# Side-chain changes at a nanobody interface with a response regulatory domain

The starting design was a nanobody modelled with all three CDRs and part of its framework against the target, a response regulatory domain-containing protein. Nothing here was measured: all structures and binding effects are computational predictions.

Target sequence: MVPQRVIIVEDEYLVALDVEAVLQSMGVETVVIATTLAQAKQAVEDNGADCVLLDVSLSDGKSYDFARRLGSQGIPFGFVSGYGDTTGFPDDLVEAPLLGKPFGENDVIDFVLDLVSAREKAVKE

Starting design: QLQLVESGGGLVQAGGSMRLSCAASRNIDFFSVGWHRQAPGKQRELVAKIFARTTGYADSVKGRFTISRDNTKNTVYLQMNSLKVEDTAVYYCAAWNLLSGESYWGQGTQVTVSS

Folding the sequences together gives this model.
């Protein structure tokens, strides 16, 4: 099932635009780009999200506490980052789903669909 | 709760192959799972991750290691080929629950690569 609302949390705007284009092409109705954690928090507070794609480092800090809040709210998320960025991950987040840079369009599509599908399966169990 | 048990470690000659298994006590289809390793005196490092169709590898193992899963057995594998002495470490399986945000770790299995 294609998610209706996806938030991209990424301060490299050209990367965010590339991901947005892919999400729009697969039929996501609402794509929100947040370039700071403050914007990301506001976007979730405004209308929630079906899925969040999350960089590790933003201009206003590491996304770890934000990721933990998403998890506690049951909002599926995955990191989109270079694989080397996992070196500093806390033990409670190091295994969260990660899509490694560089990625192609199909990688993004599969990742997003799998995040949403995994939540649906977990809820039914 | 979720219990993870690693197996398949042991002694292997450089250039050899070995497969590690991470058996889960319950269904892990919606979990993100990874293999980590810790060599003596070094920090634990991520080796490979798998979430559904998405896999990723540390640069040091790309092309030599393959992570895979068999959901009918609740098991994640790490196939290690062309092993080097530098691959010697305790290998840990870890899993992350998408819904709860909780992490689970196994106790580890020793891999020793001799020259």
């Amino acid at each position: 099932m294609v998610p209706q609302r996806v938030i991209i949390v990424e301060d490299e705007y050209l990367v965010a635009l590339d991901v947005e284009a892919v999400l729009q092409s697969m039929g996501v109705e609402t794509v929100v780009i947040a370039t700071t954690l403050a914007q990301a928090k506001q976007a979730v507070e405004d209308n929630g999200a079906d899925c969040v794609l999350l960089d590790v480092s933003l201009s206003d800090g590491k996304s770890y506490d934000f990721a933990r809040r998403l998890g506690s709210q049951g909002i599926p998320f995955g990191f989109v980052s270079g694989y080397g960025d996992t070196t500093g991950f806390p033990d409670d987040l190091v295994e969260a789903p990660l899509l490694g840079k560089p990625f192609g369009e199909n990688d993004v599509i599969d990742f997003v669909l799998d995040l949403v599908s995994a939540r649906e399966k977990a809820v039914k169990e | 709760q979720l219990q993870l048990v690693e197996s398949g470690g042991g002694l292997v000659q450089a250039g050899g192959s070995m497969r590690l298994s991470c058996a889960a006590s319950r269904n892990i289809d919606f979990f993100s799972v990874g293999w980590h390793r810790q060599a003596p005196g070094k920090q634990r490092e991520l080796v490979a991750k798998i979430f559904a169709r998405t896999t990723g590898y540390a640069d040091s193992v790309k092309g030599r290691f393959t992570i895979s899963r068999d959901n009918t057995k609740n098991t994640v594998y790490l196939q290690m080929n062309s092993l080097k002495v530098e691959d010697t470490a305790v290998y840990y399986c870890a899993a992350w629950n998408l819904l709860s945000g909780e992490s689970y770790w196994g106790q580890g299995t020793q891999v020793t690569v001799s020259s």

Numbering is sequential along each chain, not by an antibody scheme. The interface centred on the target loop from Asp91 to Pro97, whose Glu95 was held by binder Ser32, Gly34, His36 and Lys49. CDR2 lay against the target helix carrying Asp110, Phe111 and Asp114, while CDR1 and CDR3 reached farther along it, around Ala118 and Ala122. Each change was made to the binder in the parent sequence, meaning the best design at that point.

## Trial 1

The binder was changed by p.Thr54Val, at a CDR2 threonine resting against target Leu99 and Phe111. What followed for predicted binding was severe impairment. The variant could not be placed reliably, leaving its contacts unknown. Valine is nearly the same shape as threonine, so I suspect the hydroxyl mattered, although it had no evident partner on the target.

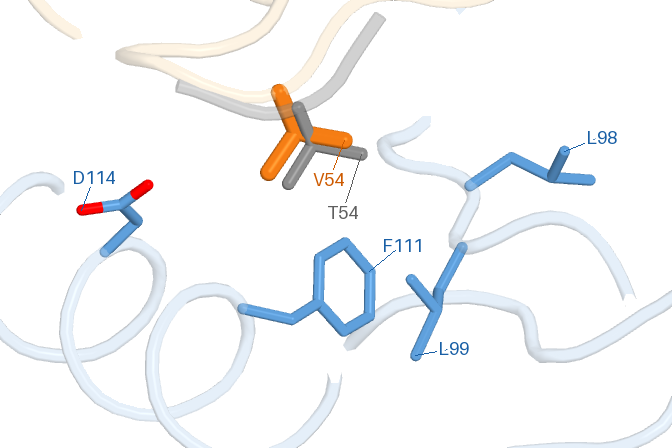
Binder p.Thr54Val, with the old side chain gray, the new one orange, and target residues including Leu99 and Phe111 blue. Here and below, any dashes link polar atoms that lie close in one sampled model; the text follows the consensus of the predictions, so the two can differ.

## Trial 2

Next, p.Thr54Phe put a ring where the threonine met target Leu99 and Phe111. Relative to the parent sequence, it made a poorer predicted binder. Again there was no trustworthy model of the complex, but hydrophobicity alone apparently could not replace this small polar residue.

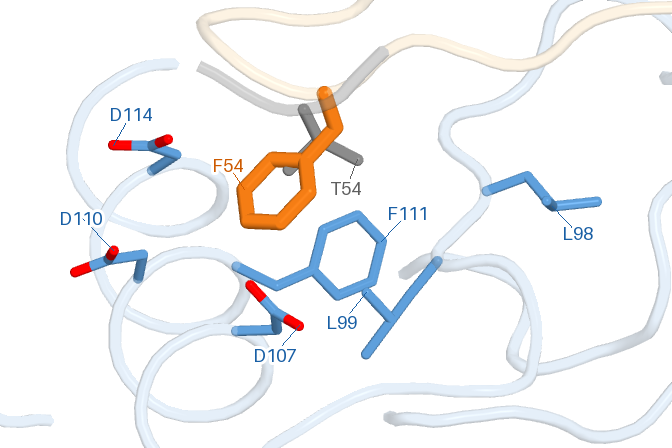
Binder p.Thr54Phe with target Leu99, Asp110 and Phe111.

## Trial 3

In CDR3, p.Leu99Phe enlarged a side chain touching target Ala122 and Val123. The change weakened predicted binding. The ring reached target Gly74, Pro76, Ala118, Arg119 and Ala122, but neighbouring binder Leu98 lost its contacts with Ala118 and Arg119. The extra bulk may have competed for surface already covered.

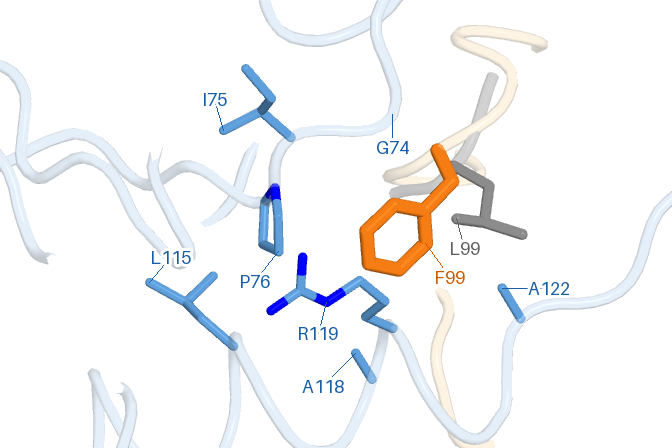
Binder p.Leu99Phe with target Gly74, Pro76, Arg119 and Ala122.

## Trial 4

In CDR1, p.Phe30Pro removed an aromatic ring lying across target Ala118 and Ala122. As I read the prediction, this was a loss for binding. Proline retained only Ala122, and new contacts from binder Asn27 to target Glu125 and binder Asp29 to target Lys121 did not compensate. The flat alanine patch probably suits a broad side chain, and proline may also have constrained the loop.

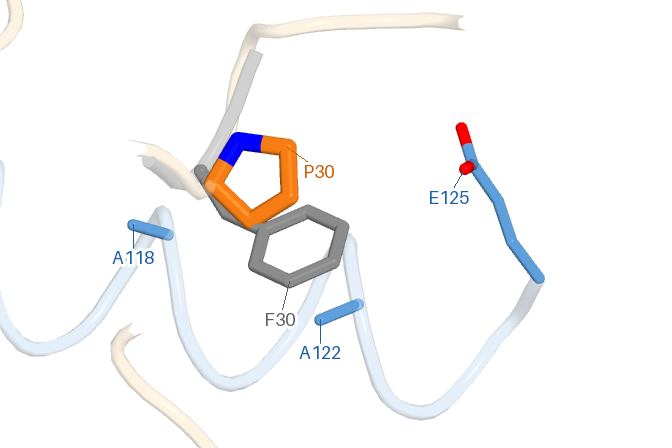
Binder p.Phe30Pro with target Ala118, Ala122 and Glu125.

## Trial 5

At the base of CDR3, p.Ala94Gly deleted a methyl group contacting target Glu95. With it, the modelled complex seemed about as tightly bound, and the parent sequence stayed. Glycine only grazed Glu95, suggesting that the methyl contributed little.

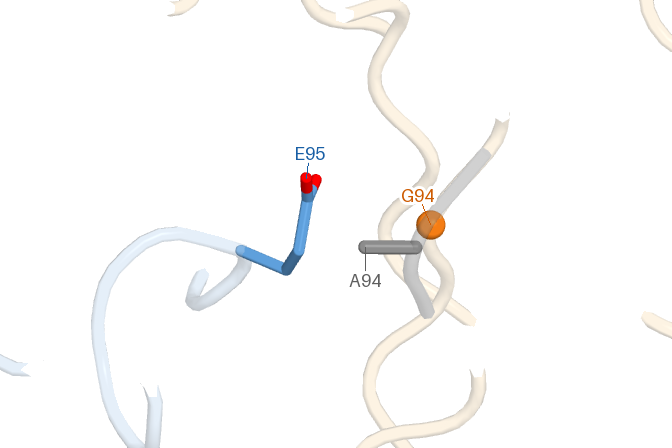
Binder p.Ala94Gly with target Glu95.

## Trial 6

The binder was changed by p.Ser32Tyr, at a CDR1 serine that hydrogen-bonded to the backbone of target Glu95 and sat against Ala96 and Pro97. The predicted result was a large impairment. No dependable arrangement emerged, but a position so close to the target backbone probably had no room for a ring.

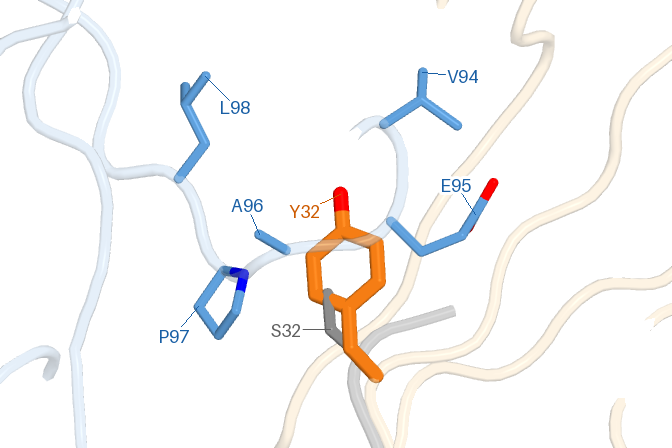
Binder p.Ser32Tyr with target Glu95, Ala96 and Pro97.

## Trial 7

In CDR2, p.Arg53Lys replaced an arginine that formed salt bridges with target Asp110 and Asp114 and bonded to Asp114 through its backbone. Compared with the parent sequence, this made a poorer binder in the calculation. Lysine still touched Asp110 but paired only with Asp114, and the backbone bond was gone. In this setting, its amine apparently could not span the acids as the guanidinium had.

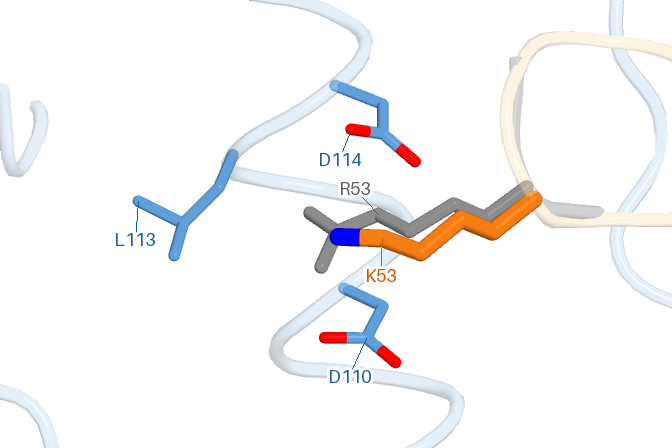
Binder p.Arg53Lys with target Asp110, Leu113 and Asp114.

## Trial 8

The change p.Ser100Arg lengthened a CDR3 residue that just brushed target Gly71. It had no appreciable effect on predicted binding and was not kept. Arginine made equally little contact, presumably remaining mostly in solvent.

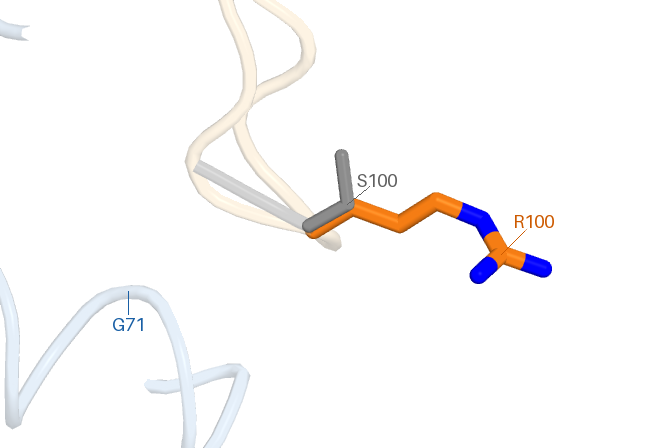
Binder p.Ser100Arg with target Gly71.

## Trial 9

Back in CDR2, p.Arg53Ser removed the positive charge facing target Asp110 and Asp114. To my eye, this was a loss for predicted binding. Serine hydrogen-bonded to Asp114 through both backbone and side chain, but the salt bridges disappeared, and binder Lys49, Thr54 and Leu98 each lost some packing. Either loss could have mattered in this parent sequence.

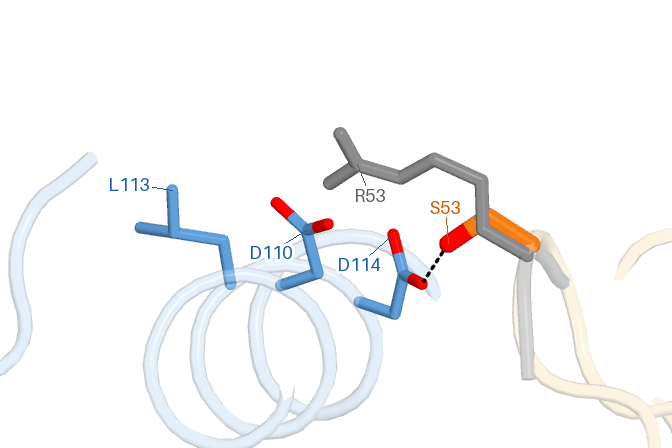
Binder p.Arg53Ser with target Asp110, Leu113 and Asp114.

## Trial 10

In CDR3, p.Trp96Tyr exchanged an indole that lay against target Phe77, Glu95, Ala96 and Pro97 and hydrogen-bonded to the Asp92 backbone. With tyrosine, the modelled complex seemed more tightly bound, and this became the parent sequence. The new ring kept the same packing partners without the hydrogen bond. A smaller aromatic may have fitted more comfortably, but the contacts alone do not explain the gain.

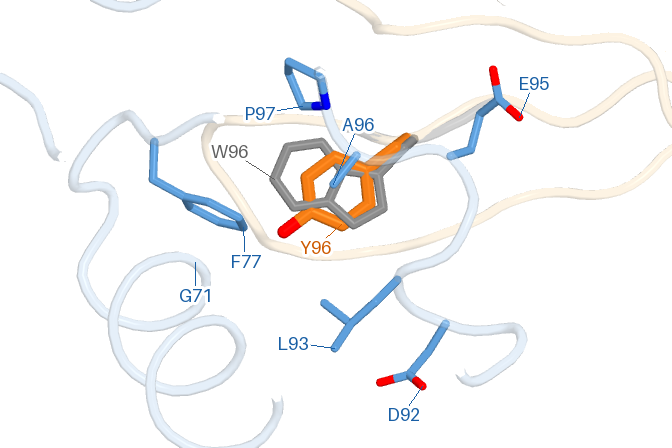
Binder p.Trp96Tyr with target Phe77, Asp92, Glu95 and Pro97.

## Trial 11

The binder was changed by p.Gly56Asn, at a CDR2 glycine whose backbone hydrogen-bonded to target Tyr83. What followed was enhanced predicted binding, and the change was carried forward. Asparagine bonded instead to the backbone of target Leu98. An amide suits exposed peptide groups on a strand, which may account for the benefit.

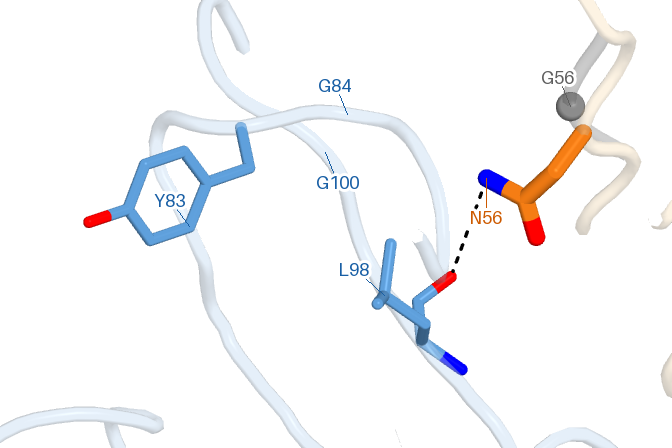
Binder p.Gly56Asn with target Tyr83 and Leu98.

## Trial 12

In CDR3, p.Ser103Glu introduced an acid where serine rested on target Asp92. Relative to the parent sequence, it made a poorer predicted binder. The glutamate lay near target Glu95, and binder Asp59 also came close to target Asp85. Repulsion from this acidic surface seems the likeliest cause.

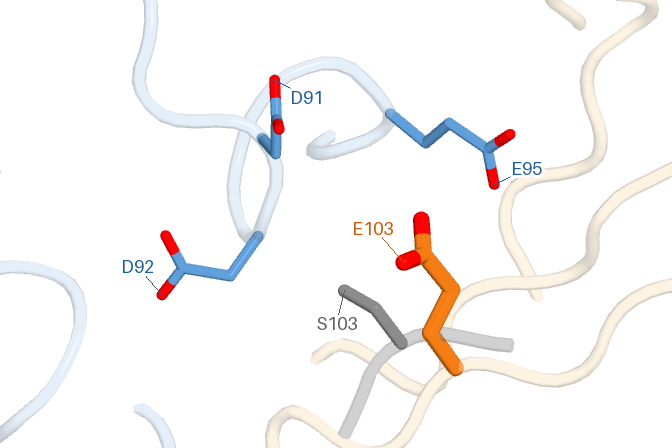
Binder p.Ser103Glu with target Asp91, Asp92 and Glu95.

## Trial 13

The change p.Ser100Thr added a methyl group to a residue that scarcely reached target Gly71 and Ser72. It left computed binding essentially unchanged and was not retained. Threonine stayed just as peripheral, consistent with the earlier tolerance of arginine here.

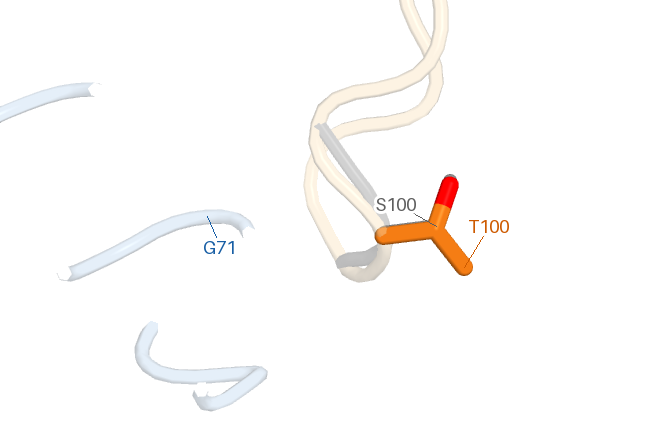
Binder p.Ser100Thr with target Gly71.

## Trial 14

Next door, p.Leu99Ser shortened a side chain that now contacted target Arg119 and Ala122. The way I see it, this was a non-event for predicted binding, so leucine stayed. Serine merely skimmed target Gly71, Gly74 and Ala122, while binder Phe51 regained contact with target Ala118. The leucine's packing was apparently dispensable or offset.

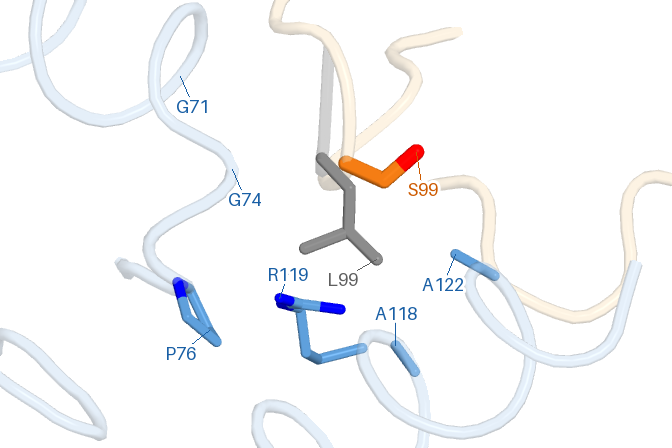
Binder p.Leu99Ser with target Gly71, Gly74, Arg119 and Ala122.

## Trial 15

In CDR2, p.Ala52Gly removed a methyl group lying against target Asp114. With this change, the complex seemed more tightly bound in the prediction, giving a new parent sequence. Glycine hardly touched Asp114, but binder Thr54 regained contact with target Leu99, and binder Leu99 traded target Ala122 for Ala118. Less bulk beside the carboxylate, or greater backbone freedom, may have let CDR2 settle.

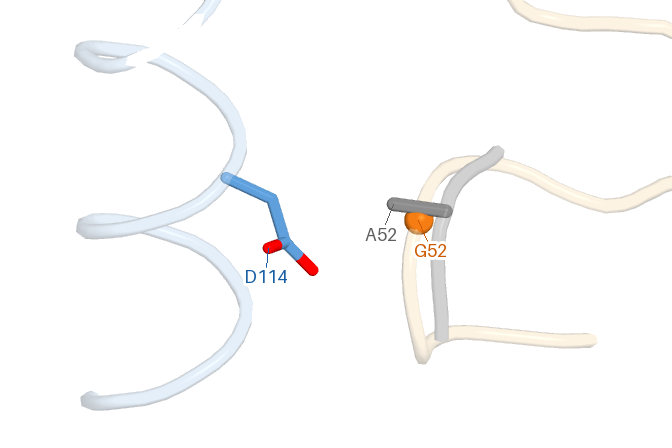
Binder p.Ala52Gly with target Asp114.

## Trial 16

The binder was again changed by p.Arg53Ser, with the arginine still bridging target Asp110 and Asp114. What followed for predicted binding was no net effect, and arginine was retained. Serine made the same hydrogen bonds to Asp114 as in trial 9, so its own contacts do not explain the different outcome. The changes adopted in between may have reduced reliance on the salt bridges, though no variant showed which was responsible.

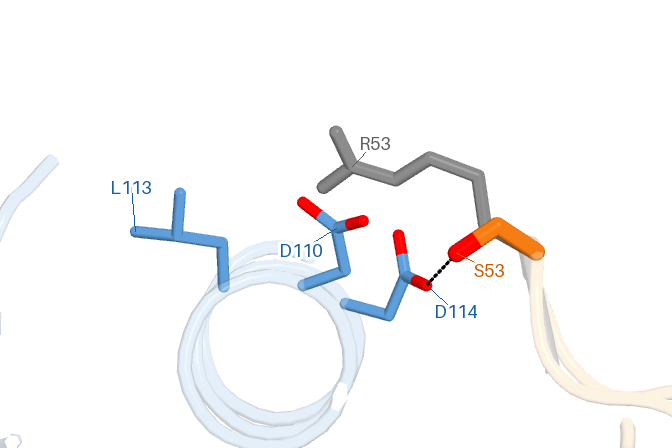
Binder p.Arg53Ser beside target Asp110, Leu113 and Asp114.

## Trial 17

In CDR1, p.Ser32His replaced the serine that bonded to the target Glu95 backbone and touched Pro97. Relative to the parent sequence, it made a far poorer predicted binder. Its position on the target was too uncertain to read contacts from. As with tyrosine, I suspect the ring was too large for the site.

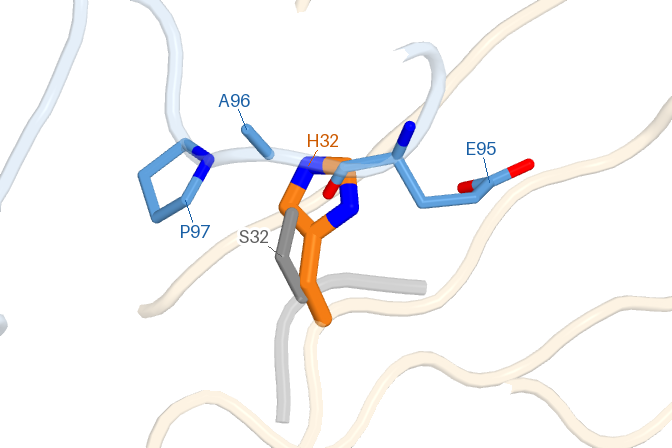
Binder p.Ser32His with target Glu95, Ala96 and Pro97.

## The best design and what the target favors

The best design carried p.Ala52Gly + p.Gly56Asn + p.Trp96Tyr. It was predicted to bind far better than the start, with a confidently modelled interface.

Final design: QLQLVESGGGLVQAGGSMRLSCAASRNIDFFSVGWHRQAPGKQRELVAKIFGRTTNYADSVKGRFTISRDNTKNTVYLQMNSLKVEDTAVYYCAAYNLLSGESYWGQGTQVTVSS

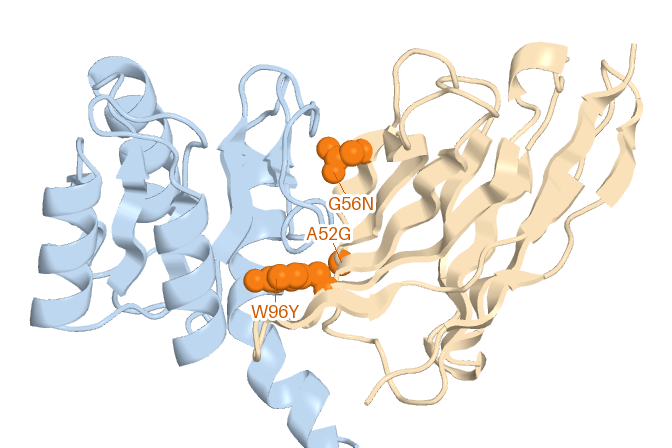
The whole final complex, with the target pale blue, the binder pale orange, and p.Ala52Gly + p.Gly56Asn + p.Trp96Tyr as orange spheres.

The predictions favor a polar grip on the target's Glu95 loop, flanked by hydrophobic packing. Binder Ser32, Gly34, His36 and Lys49 supplied hydrogen bonds, and Arg44 paired with target Asp91. Binder Phe51 and Leu98 covered target Pro97 and Leu115. Of these binder positions only 32 was varied, so the importance of the rest is inferred from contacts.

On the binder, the predictions favor small hydroxyl-bearing residues at 32 and 54, phenylalanine over proline at 30, tyrosine over tryptophan at 96, and glycine at 52. They also favor asparagine at 56, although its hydrogen bond was absent from the final model. Arginine at 53 suits the target's helical aspartates, though serine did as well in the final background. Binder positions 94 and 100 tolerated the changes tried, and 99 accepted serine. The predictions argue against rings at 32, valine or phenylalanine at 54, phenylalanine at 99, and a negative charge at 103 beside the target's acidic loop.